Engineer: How does a minibinder grip a site that offers mostly small nonpolar side chains along a helix and backbone polar groups along a strand edge? That is the problem posed by this NIL domain-containing protein from an unclassified Sphingopyxis.

The target sequence is: MTRQFRIVAYPDPQTLPRIIGVFAQRSLIPATLAARLCDGMVQIEVGFDDLDPATAAIVTAKLHEAVLVASARCDVIENAEDGCGAPATPTAAAA

The starting binder is: SEAARRRRERRLMRRMVRALIRAMKRHYGLTDVRRDARRRARRGFPPADDSPTTIRVRFVGRHVYVRGDGRYRLDERQ

Backbone model:
């Protein structure tokens, strides 16, 4: 079960350090991190392969309080990105 | 101008990547590790989605892959 934090934050060199610090203070190591500069803001996704719900709730609240963070939420995602769970079929390649 | 804006955005993204790496070194203890390109490719870190406004980081075992800049190894903190 994968959890993904989705964060919108202000574009600043310290934005990602502040966000990663929230996880690091709780000794959490993400599986992935992605950040995109989009429309004057930074859209950030931080993924964990195995994170208990209570910890996820605490971290979400901490992210909301973080400087430079406009919003944060945590989504639960099934492990289907690989295309095997969706028919990411050769059909897309054959069409 | 639009060209100036794109240059500023790329500069900001580079600064954000550098600051992120420094923070991860401080928090998790990273060591810079050189890897050959073939091993990097096999670990599934794509040569990125080449958007100059995107950063991607993947943690695989004790290795950390950052968007085309090389690989890092976590210290034994976990």
């Amino acid at each position: 079960m994968t959890r993904q934090f989705r964060i919108v934050a202000y574009p600043d060199p310290q934005t990602l350090p502040r966000i990663i610090g929230v996880f690091a203070q709780r000794s959490l190591i993400p599986a992935t991190l992605a950040a995109r500069l989009c429309d004057g803001m930074v859209q950030i996704e931080v993924g964990f392969d195995d994170l208990d719900p209570a910890t996820a709730a605490i971290v979400t609240a901490k992210l909301h309080e973080a400087v430079l963070v406009a919003s944060a939420r945590c989504d639960v995602i099934e492990n289907a990105e690989d295309g095997c769970g969706a028919p990411a079929t050769p059909t897309a390649a054959a069409a | 101008s639009e060209a100036a804006r794109r240059r500023r955005e790329r500069r900001l993204m580079r600064r954000m990547v550098r600051a992120l790496i420094r923070a991860m070194k401080r928090h998790y203890g990273l060591t810079d590790v050189r890897r050959d390109a073939r091993r990097r490719a096999r670990r599934g870190f794509p040569p990125a989605d080449d958007s100059p406004t995107t950063i991607r980081v993947r943690f695989v075992g004790r290795h950390v892959y950052v968007r085309g800049d090389g690989r890092y190894r976590l210290d034994e903190r976990q």

Analyst: Every structure and binding outcome here comes from computation, not experiment. In the starting model, the binder's first helix lies against the target's helix, while its second strand pairs with the target's strand edge. All mutations are in the binder, and each mutant is compared with the running best.

Engineer: Take Leu20 to Trp, Thr54 to Met and Phe59 to Ile. Leu20 touches target Leu16 and Ile20, Thr54 meets target Arg36, and Phe59 covers target Ile29, Pro30 and Ala31.

Analyst: The mutant is predicted to be severely damaging. Trp20 reaches target Leu33, but Met54 only grazes the strand and Ile59 stops packing on target Ile29 and Ala31. Reduced nonpolar coverage may contribute.

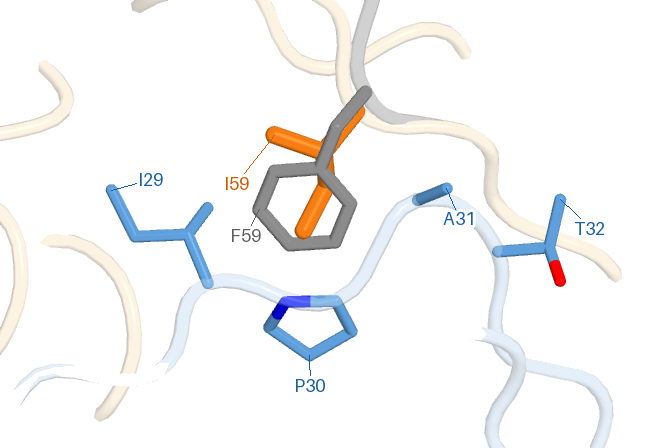
Phe59 to Ile beside target Ile29, Pro30, Ala31 and Thr32, with the old side chain gray, the new orange and the target blue. In every panel, a dashed line is a polar contact in that particular model; only those that persist from model to model count as bonds in the text.

Engineer: What about Glu9 to Lys, Tyr28 to Phe, Ile55 to Phe and Gln78 to Tyr? In order, they touch target Leu37; Ile20, Ala24 and Ile29; Ala35; and, faintly, Ser27. Tyr28 also hydrogen-bonds to the backbone of target Leu28.

Analyst: Together they are predicted to be very damaging. Phe55 adds packing on target Leu16 and Leu33, but Phe28, lacking a hydroxyl, loses the hydrogen bond, which is one possible cause.

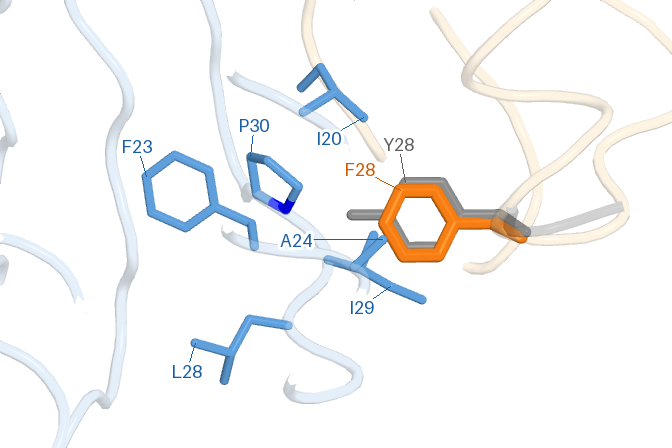
Tyr28 to Phe near target Ile20, Ala24, Leu28 and Ile29.

Engineer: Consider Glu9 to Arg, Ile55 to Ala, Arg58 to Lys and Phe59 to Met. Arg58 brushes target Ala31 and Thr32; the others sit on target Leu37, Ala35 and the Ile29 loop.

Analyst: That is predicted to be damaging. Strand pairing survives, but Ala55 stops packing and Met59 rests only on target Ile29. Backbone bonds probably need side-chain support.

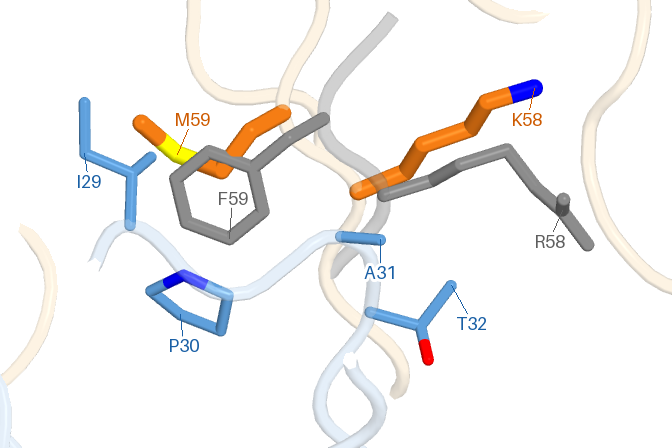
Phe59 to Met and Arg58 to Lys beside target Ile29 through Thr32.

Engineer: And Met13 to Tyr, Leu20 to Val and His27 to Gly? Met13 grazes target Ala35 and Leu37, Leu20 meets target Leu16 and Ile20, and His27 covers target Gly21 and Ala24.

Analyst: The prediction is strongly damaging. Val20 keeps its partners, but Tyr13 loses contact, Gly27 scarcely reaches the target, and the backbone bond to target Leu37 disappears. Glycine may also loosen the helix.

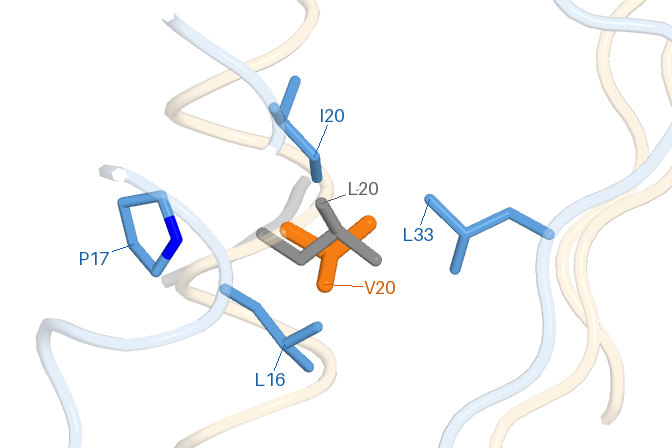
Leu20 to Val near target Leu16, Pro17, Ile20 and Leu33.

Engineer: How about His27 to Asn, Thr53 to Tyr, Glu76 to Arg and Gln78 to Asn? His27 lies on target Gly21 and Ala24, Thr53 pairs with and packs on target Leu37, Glu76 is free, and Gln78 skims target Ser27.

Analyst: These are predicted to be advantageous, and all four enter the running best. Asn27 meets target Ile20 and Ala24, Tyr53 retains both interactions, Arg76 brushes target Ile29, and Asn78 is free. Binder Met13, Met16 and Arg56 gain contacts, though Tyr28 leaves target Ile20. The fit may improve overall, but no single mutation can take the credit.

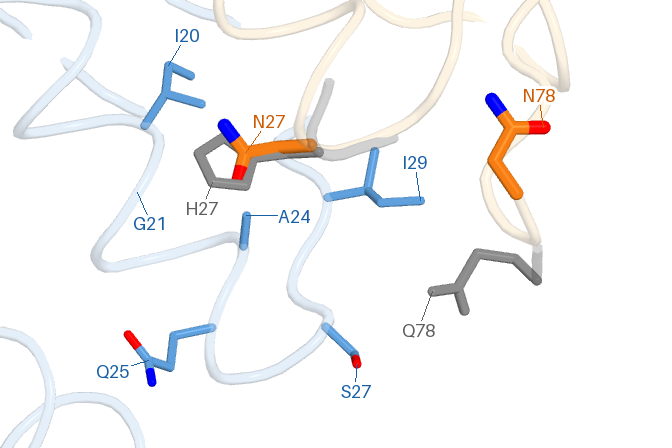
His27 to Asn and Gln78 to Asn near target Ile20, Ala24, Ser27 and Ile29.

Engineer: What happens with Ala4 to Leu, Arg62 to Lys and His63 to Leu, none of which steadily touches the target?

Analyst: They are predicted to be highly damaging. The replacements stay off the interface, while binder Met16 and Arg56 lose target Asp12 and Ala34. The contacts hardly explain so large a drop.

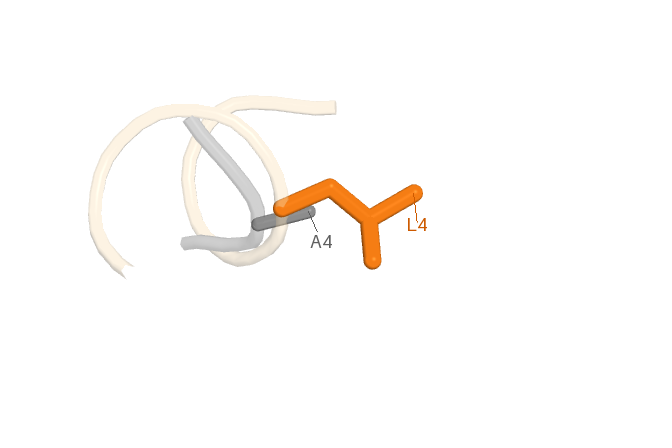
Ala4 to Leu, with no target residue close enough to draw.

Engineer: And Val17 to Leu, Arg34 to Glu and His63 to Leu, also without steady contacts?

Analyst: Again the prediction is severely damaging, with the same indirect losses and no contacts from the replacements. Both mutants share Leu63, making it a suspect, perhaps through the binder's fold.

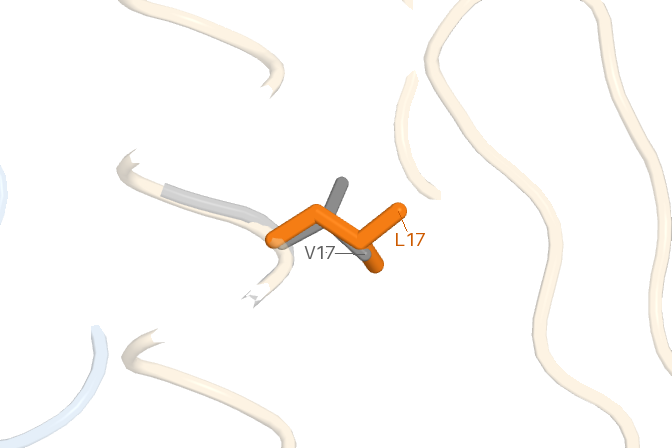
Val17 to Leu, with no target residue nearby.

Engineer: Take Met16 to Gln, Asn27 to Arg, Thr31 to Ser and Phe45 to Leu. Met16 touches target Asp12, Leu16 and Val42, and Asn27 target Ile20 and Ala24; the others touch nothing steadily.

Analyst: This mutant is predicted to be very damaging. Arg27 trades target Ile20 for Gly21, and Gln16 trades target Val42 for Pro13. A polar amide probably suits that greasy recess poorly.

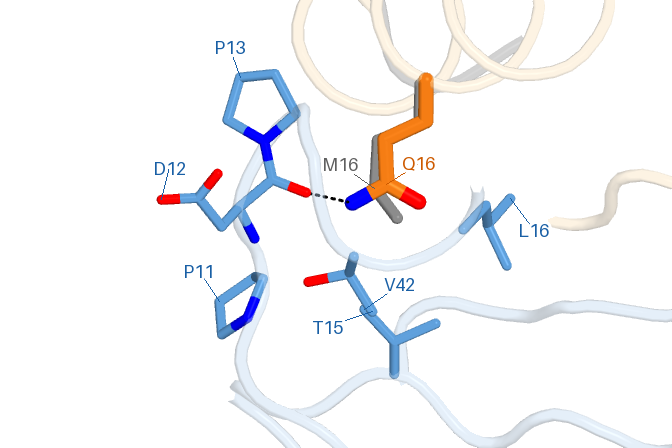
Met16 to Gln among target Asp12, Pro13, Leu16 and Val42.

Engineer: What of Leu20 to Tyr, Ser51 to Asp and Arg56 to Trp? Leu20 now contacts target Leu16, Ile20 and Leu33, Ser51 is free, and Arg56 rests on target Ala34.

Analyst: The set is predicted to be strongly damaging. Tyr20 and Trp56 keep those partners, and Asp51 even forms a salt bridge with target Arg36. Possibly a large ring fits badly among those aliphatic side chains.

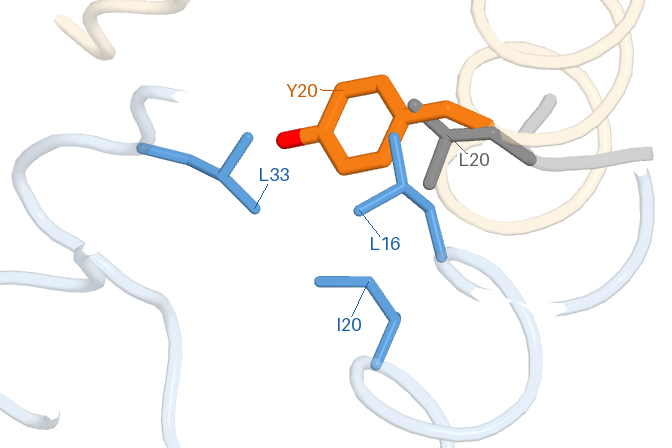
Leu20 to Tyr against target Leu16, Ile20 and Leu33.

Engineer: Suppose Leu20 to Tyr comes with Tyr28 to His and Val57 to Ser. Leu20 sits in that cluster, Tyr28 touches target Ala24 and Ile29 and bonds to target Leu28, and Val57 packs on target Leu33.

Analyst: That is predicted to be severely damaging. Tyr20 keeps its neighbours, His28 loses the hydrogen bond, and Ser57 retains only backbone pairing. Both losses plausibly matter.

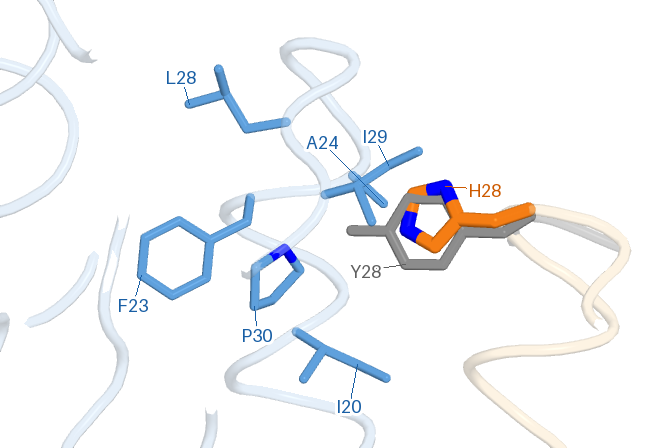
Tyr28 to His near target Ala24, Leu28 and Ile29.

Engineer: How do Val57 to Ile, Arg58 to Phe and Arg76 to Tyr fare? Val57 lies on target Leu33, while the arginines graze target Ala31 and Ile29.

Analyst: They are predicted to be highly damaging. Ile57 keeps its contacts, Phe58 gains target Thr32, and Tyr76 lets go. These modest shifts leave the cause unclear.

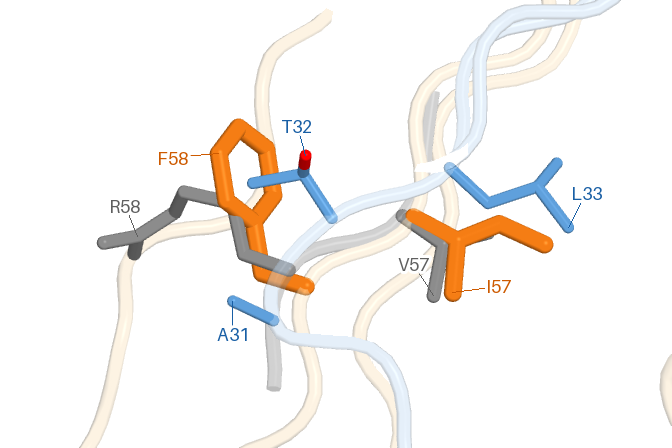
Val57 to Ile and Arg58 to Phe beside target Ala31, Thr32 and Leu33.

Engineer: Consider Arg15 to Glu, Leu20 to Val, Phe59 to Pro and Arg76 to Lys. They touch, respectively, target Pro13, the Leu33 cluster, Ile29 through Ala31, and just the edge of Ile29.

Analyst: The prediction is very damaging, and the binder shifts. Glu15 stays on target Pro13, Val20 misses target Leu33, and Pro59 and Lys76 disengage. Proline has no backbone NH, so it probably disrupts pairing with target Ala31.

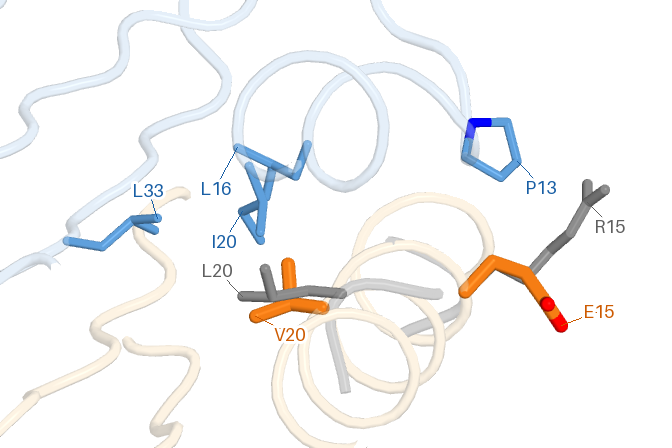
Leu20 to Val and Arg15 to Glu near target Pro13, Leu16, Ile20 and Leu33.

Engineer: And Met16 to Gln, Thr54 to Ser and Val57 to Ile? Met16 spans target Asp12, Leu16 and Val42, Thr54 skims target Ala35 and Arg36, and Val57 meets target Leu33.

Analyst: This is predicted to be strongly damaging. Ser54 and Ile57 keep their contacts, but Gln16 again loses target Val42, suggesting that methionine's nonpolar reach matters.

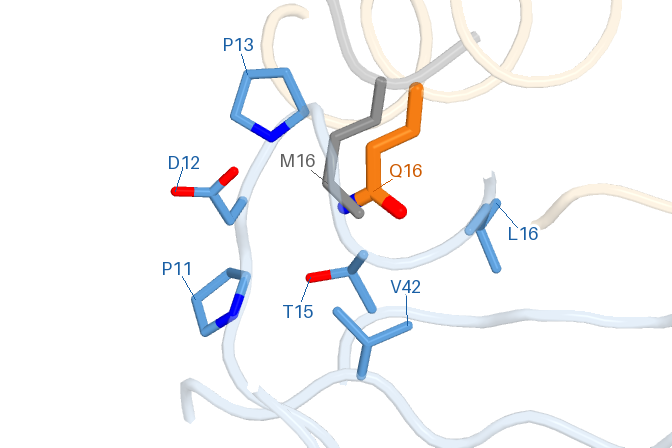
Met16 to Gln near target Asp12, Leu16 and Val42.

Engineer: What about Tyr28 to Asn, Ser51 to Thr and Phe59 to His? Ser51 is free, while both rings lie against target Ile29 and its neighbours.

Analyst: The mutant is predicted to be severely damaging. No reliable binding arrangement emerges, so new contacts cannot be assigned. Making both positions more polar may undo their shared hydrophobic patch.

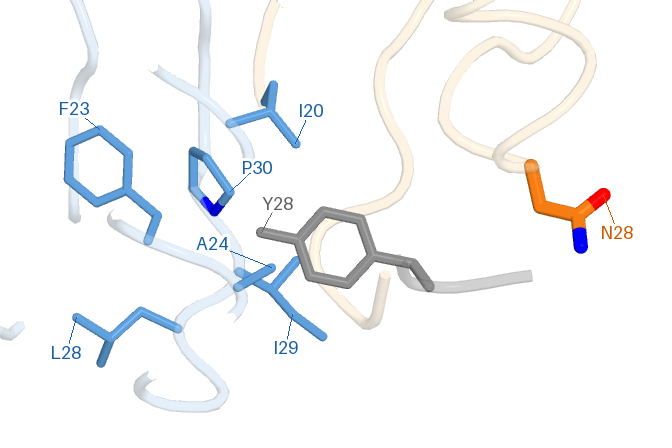
Tyr28 to Asn, overlaid on the earlier pose, near target Ala24, Leu28 and Ile29.

Engineer: Take Arg15 to Gln, Ala19 to Gly and Ile55 to Met. Arg15 touches target Pro13, Ala19 target Pro13 and Pro17, and Ile55 target Ala35.

Analyst: They are predicted to be damaging. Gln15 holds its contact and Met55 adds target Leu33, but Gly19 hardly reaches the prolines. Removing the methyl probably costs both packing and helix stability.

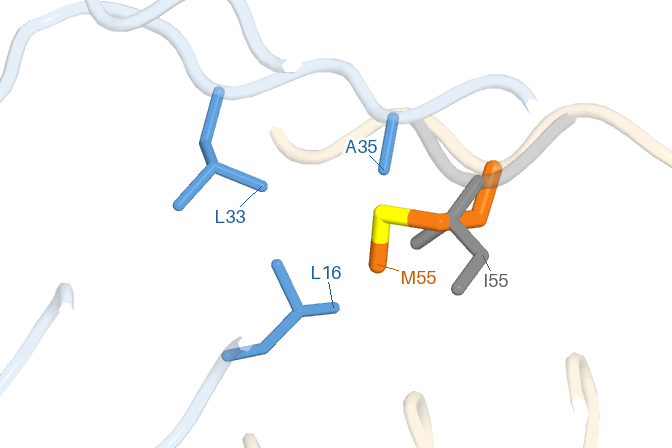
Ile55 to Met near target Leu16, Leu33 and Ala35.

Engineer: And Ala19 to Gly with Val57 to Ile and Arg71 to Glu? Ala19 meets those prolines, Val57 meets target Leu33, and Arg71 is free.

Analyst: Here the prediction is highly damaging. Gly19 again loosens contact, Glu71 stays free, and Ile57 keeps its partner. Isoleucine's extra carbon may crowd the site, though it never appears alone.

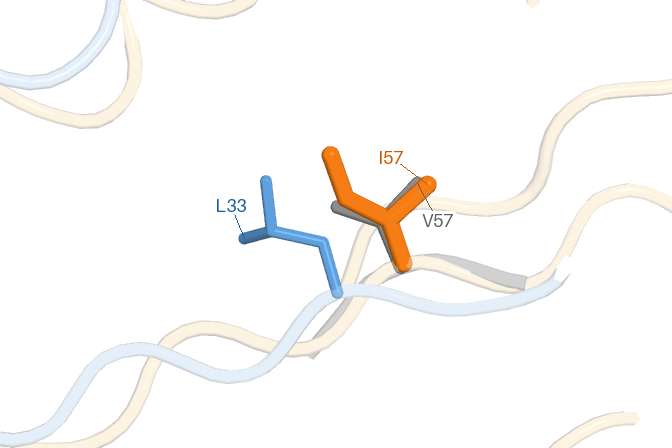
Val57 to Ile beside target Leu33.

Engineer: How about Arg15 to Met, Asn27 to Gln, Arg56 to Lys and Phe59 to His? They contact, in turn, target Pro13; Ile20 and Ala24; Ala34; and Ile29 through Ala31.

Analyst: That mutant is predicted to be very damaging, with the binder displaced. Met15 keeps target Pro13, Gln27 loses target Ile20, and Lys56 and His59 detach. Binder Tyr53 also loses its backbone bond, so weakened strand pairing seems likely.

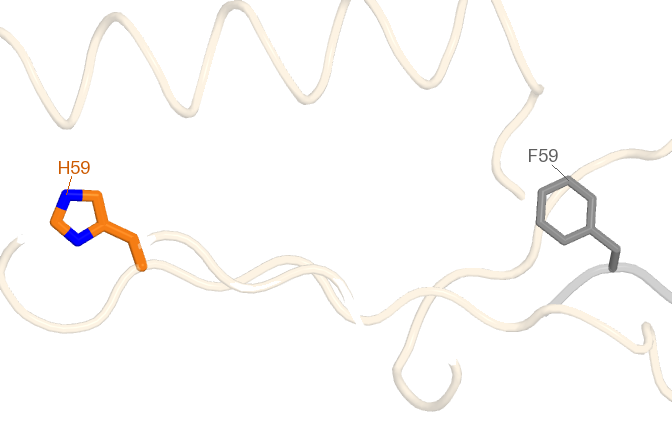
Phe59 to His, with the old binder overlaid on the new pose and no target residue close enough to draw.

Engineer: Consider Tyr28 to Glu, Arg56 to Lys and Phe59 to Tyr. Tyr28 bonds to target Leu28, Arg56 lies on target Ala34, and Phe59 covers the Ile29 loop and pairs with target Ala31.

Analyst: These are predicted to be strongly damaging. Glu28 and Lys56 make only glancing contact, and Tyr59 packs but loses the backbone bond. A carboxylate probably suits this nonpolar patch badly.

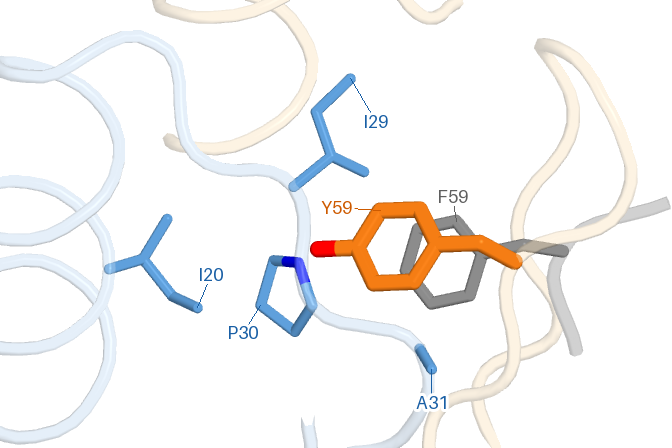
Phe59 to Tyr near target Ile20, Ile29, Pro30 and Ala31, with the old binder overlaid on the new pose.

Engineer: What about Val17 to Leu, Gly68 to Leu and Asp75 to Phe? None has a steady target contact.

Analyst: They are predicted to be advantageous, and all three join the running best. The replacements stay off the interface, but binder Tyr28 regains target Ile20 and binder Arg77 packs on target Ile29. Better internal packing might explain this. Leu17 also appears in a damaging mutant, so its own contribution is uncertain.

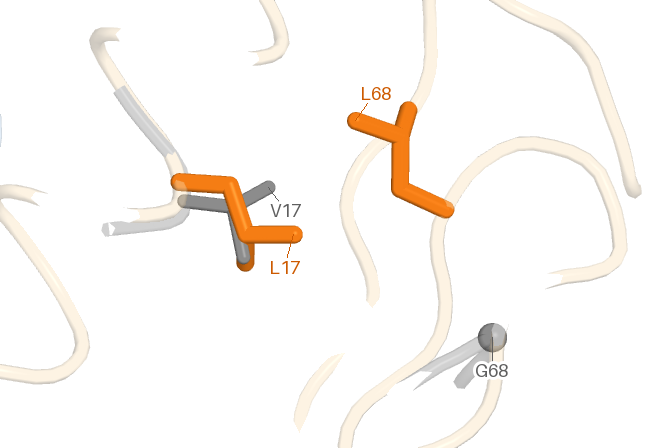
Val17 to Leu and Gly68 to Leu, with the old binder overlaid on the new pose and no target residue nearby.

Engineer: Which design is best overall?

Analyst: That one, with a confidently modelled interface and predicted binding far better than the start. It carries Leu17, Asn27, Tyr53, Leu68, Phe75, Arg76 and Asn78.

Its sequence is: SEAARRRRERRLMRRMLRALIRAMKRNYGLTDVRRDARRRARRGFPPADDSPYTIRVRFVGRHVYVRLDGRYRLFRRN

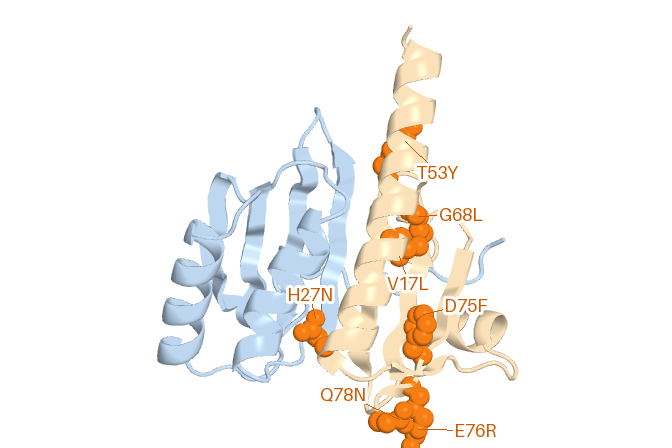
The final complex, with the target pale blue, the binder pale orange and side chains that differ from the start as orange spheres.

Engineer: So what does this target want?

Analyst: Since the mutations come in groups, each preference is an inference. On the binder's helix, the predictions favor nonpolar Met16 reaching target Val42, small Ala19 against target Pro17, and medium-sized aliphatic Leu20 on target Leu16 and Ile20. Compact Asn27 sits on target Ala24, while Tyr28 supplies a ring for packing and a hydroxyl for the backbone of target Leu28.

Along the strand, they favor binder Tyr53, Ile55, Val57 and Phe59 pairing with target Leu37, Ala35, Leu33 and Ala31, with Phe59's nonpolar ring covering the Ile29 loop. They disfavor glycine in the contact helix, proline in the pairing strand, resizing binder Leu20 or Val57, and polar replacements for its Met16, Tyr28 or Phe59.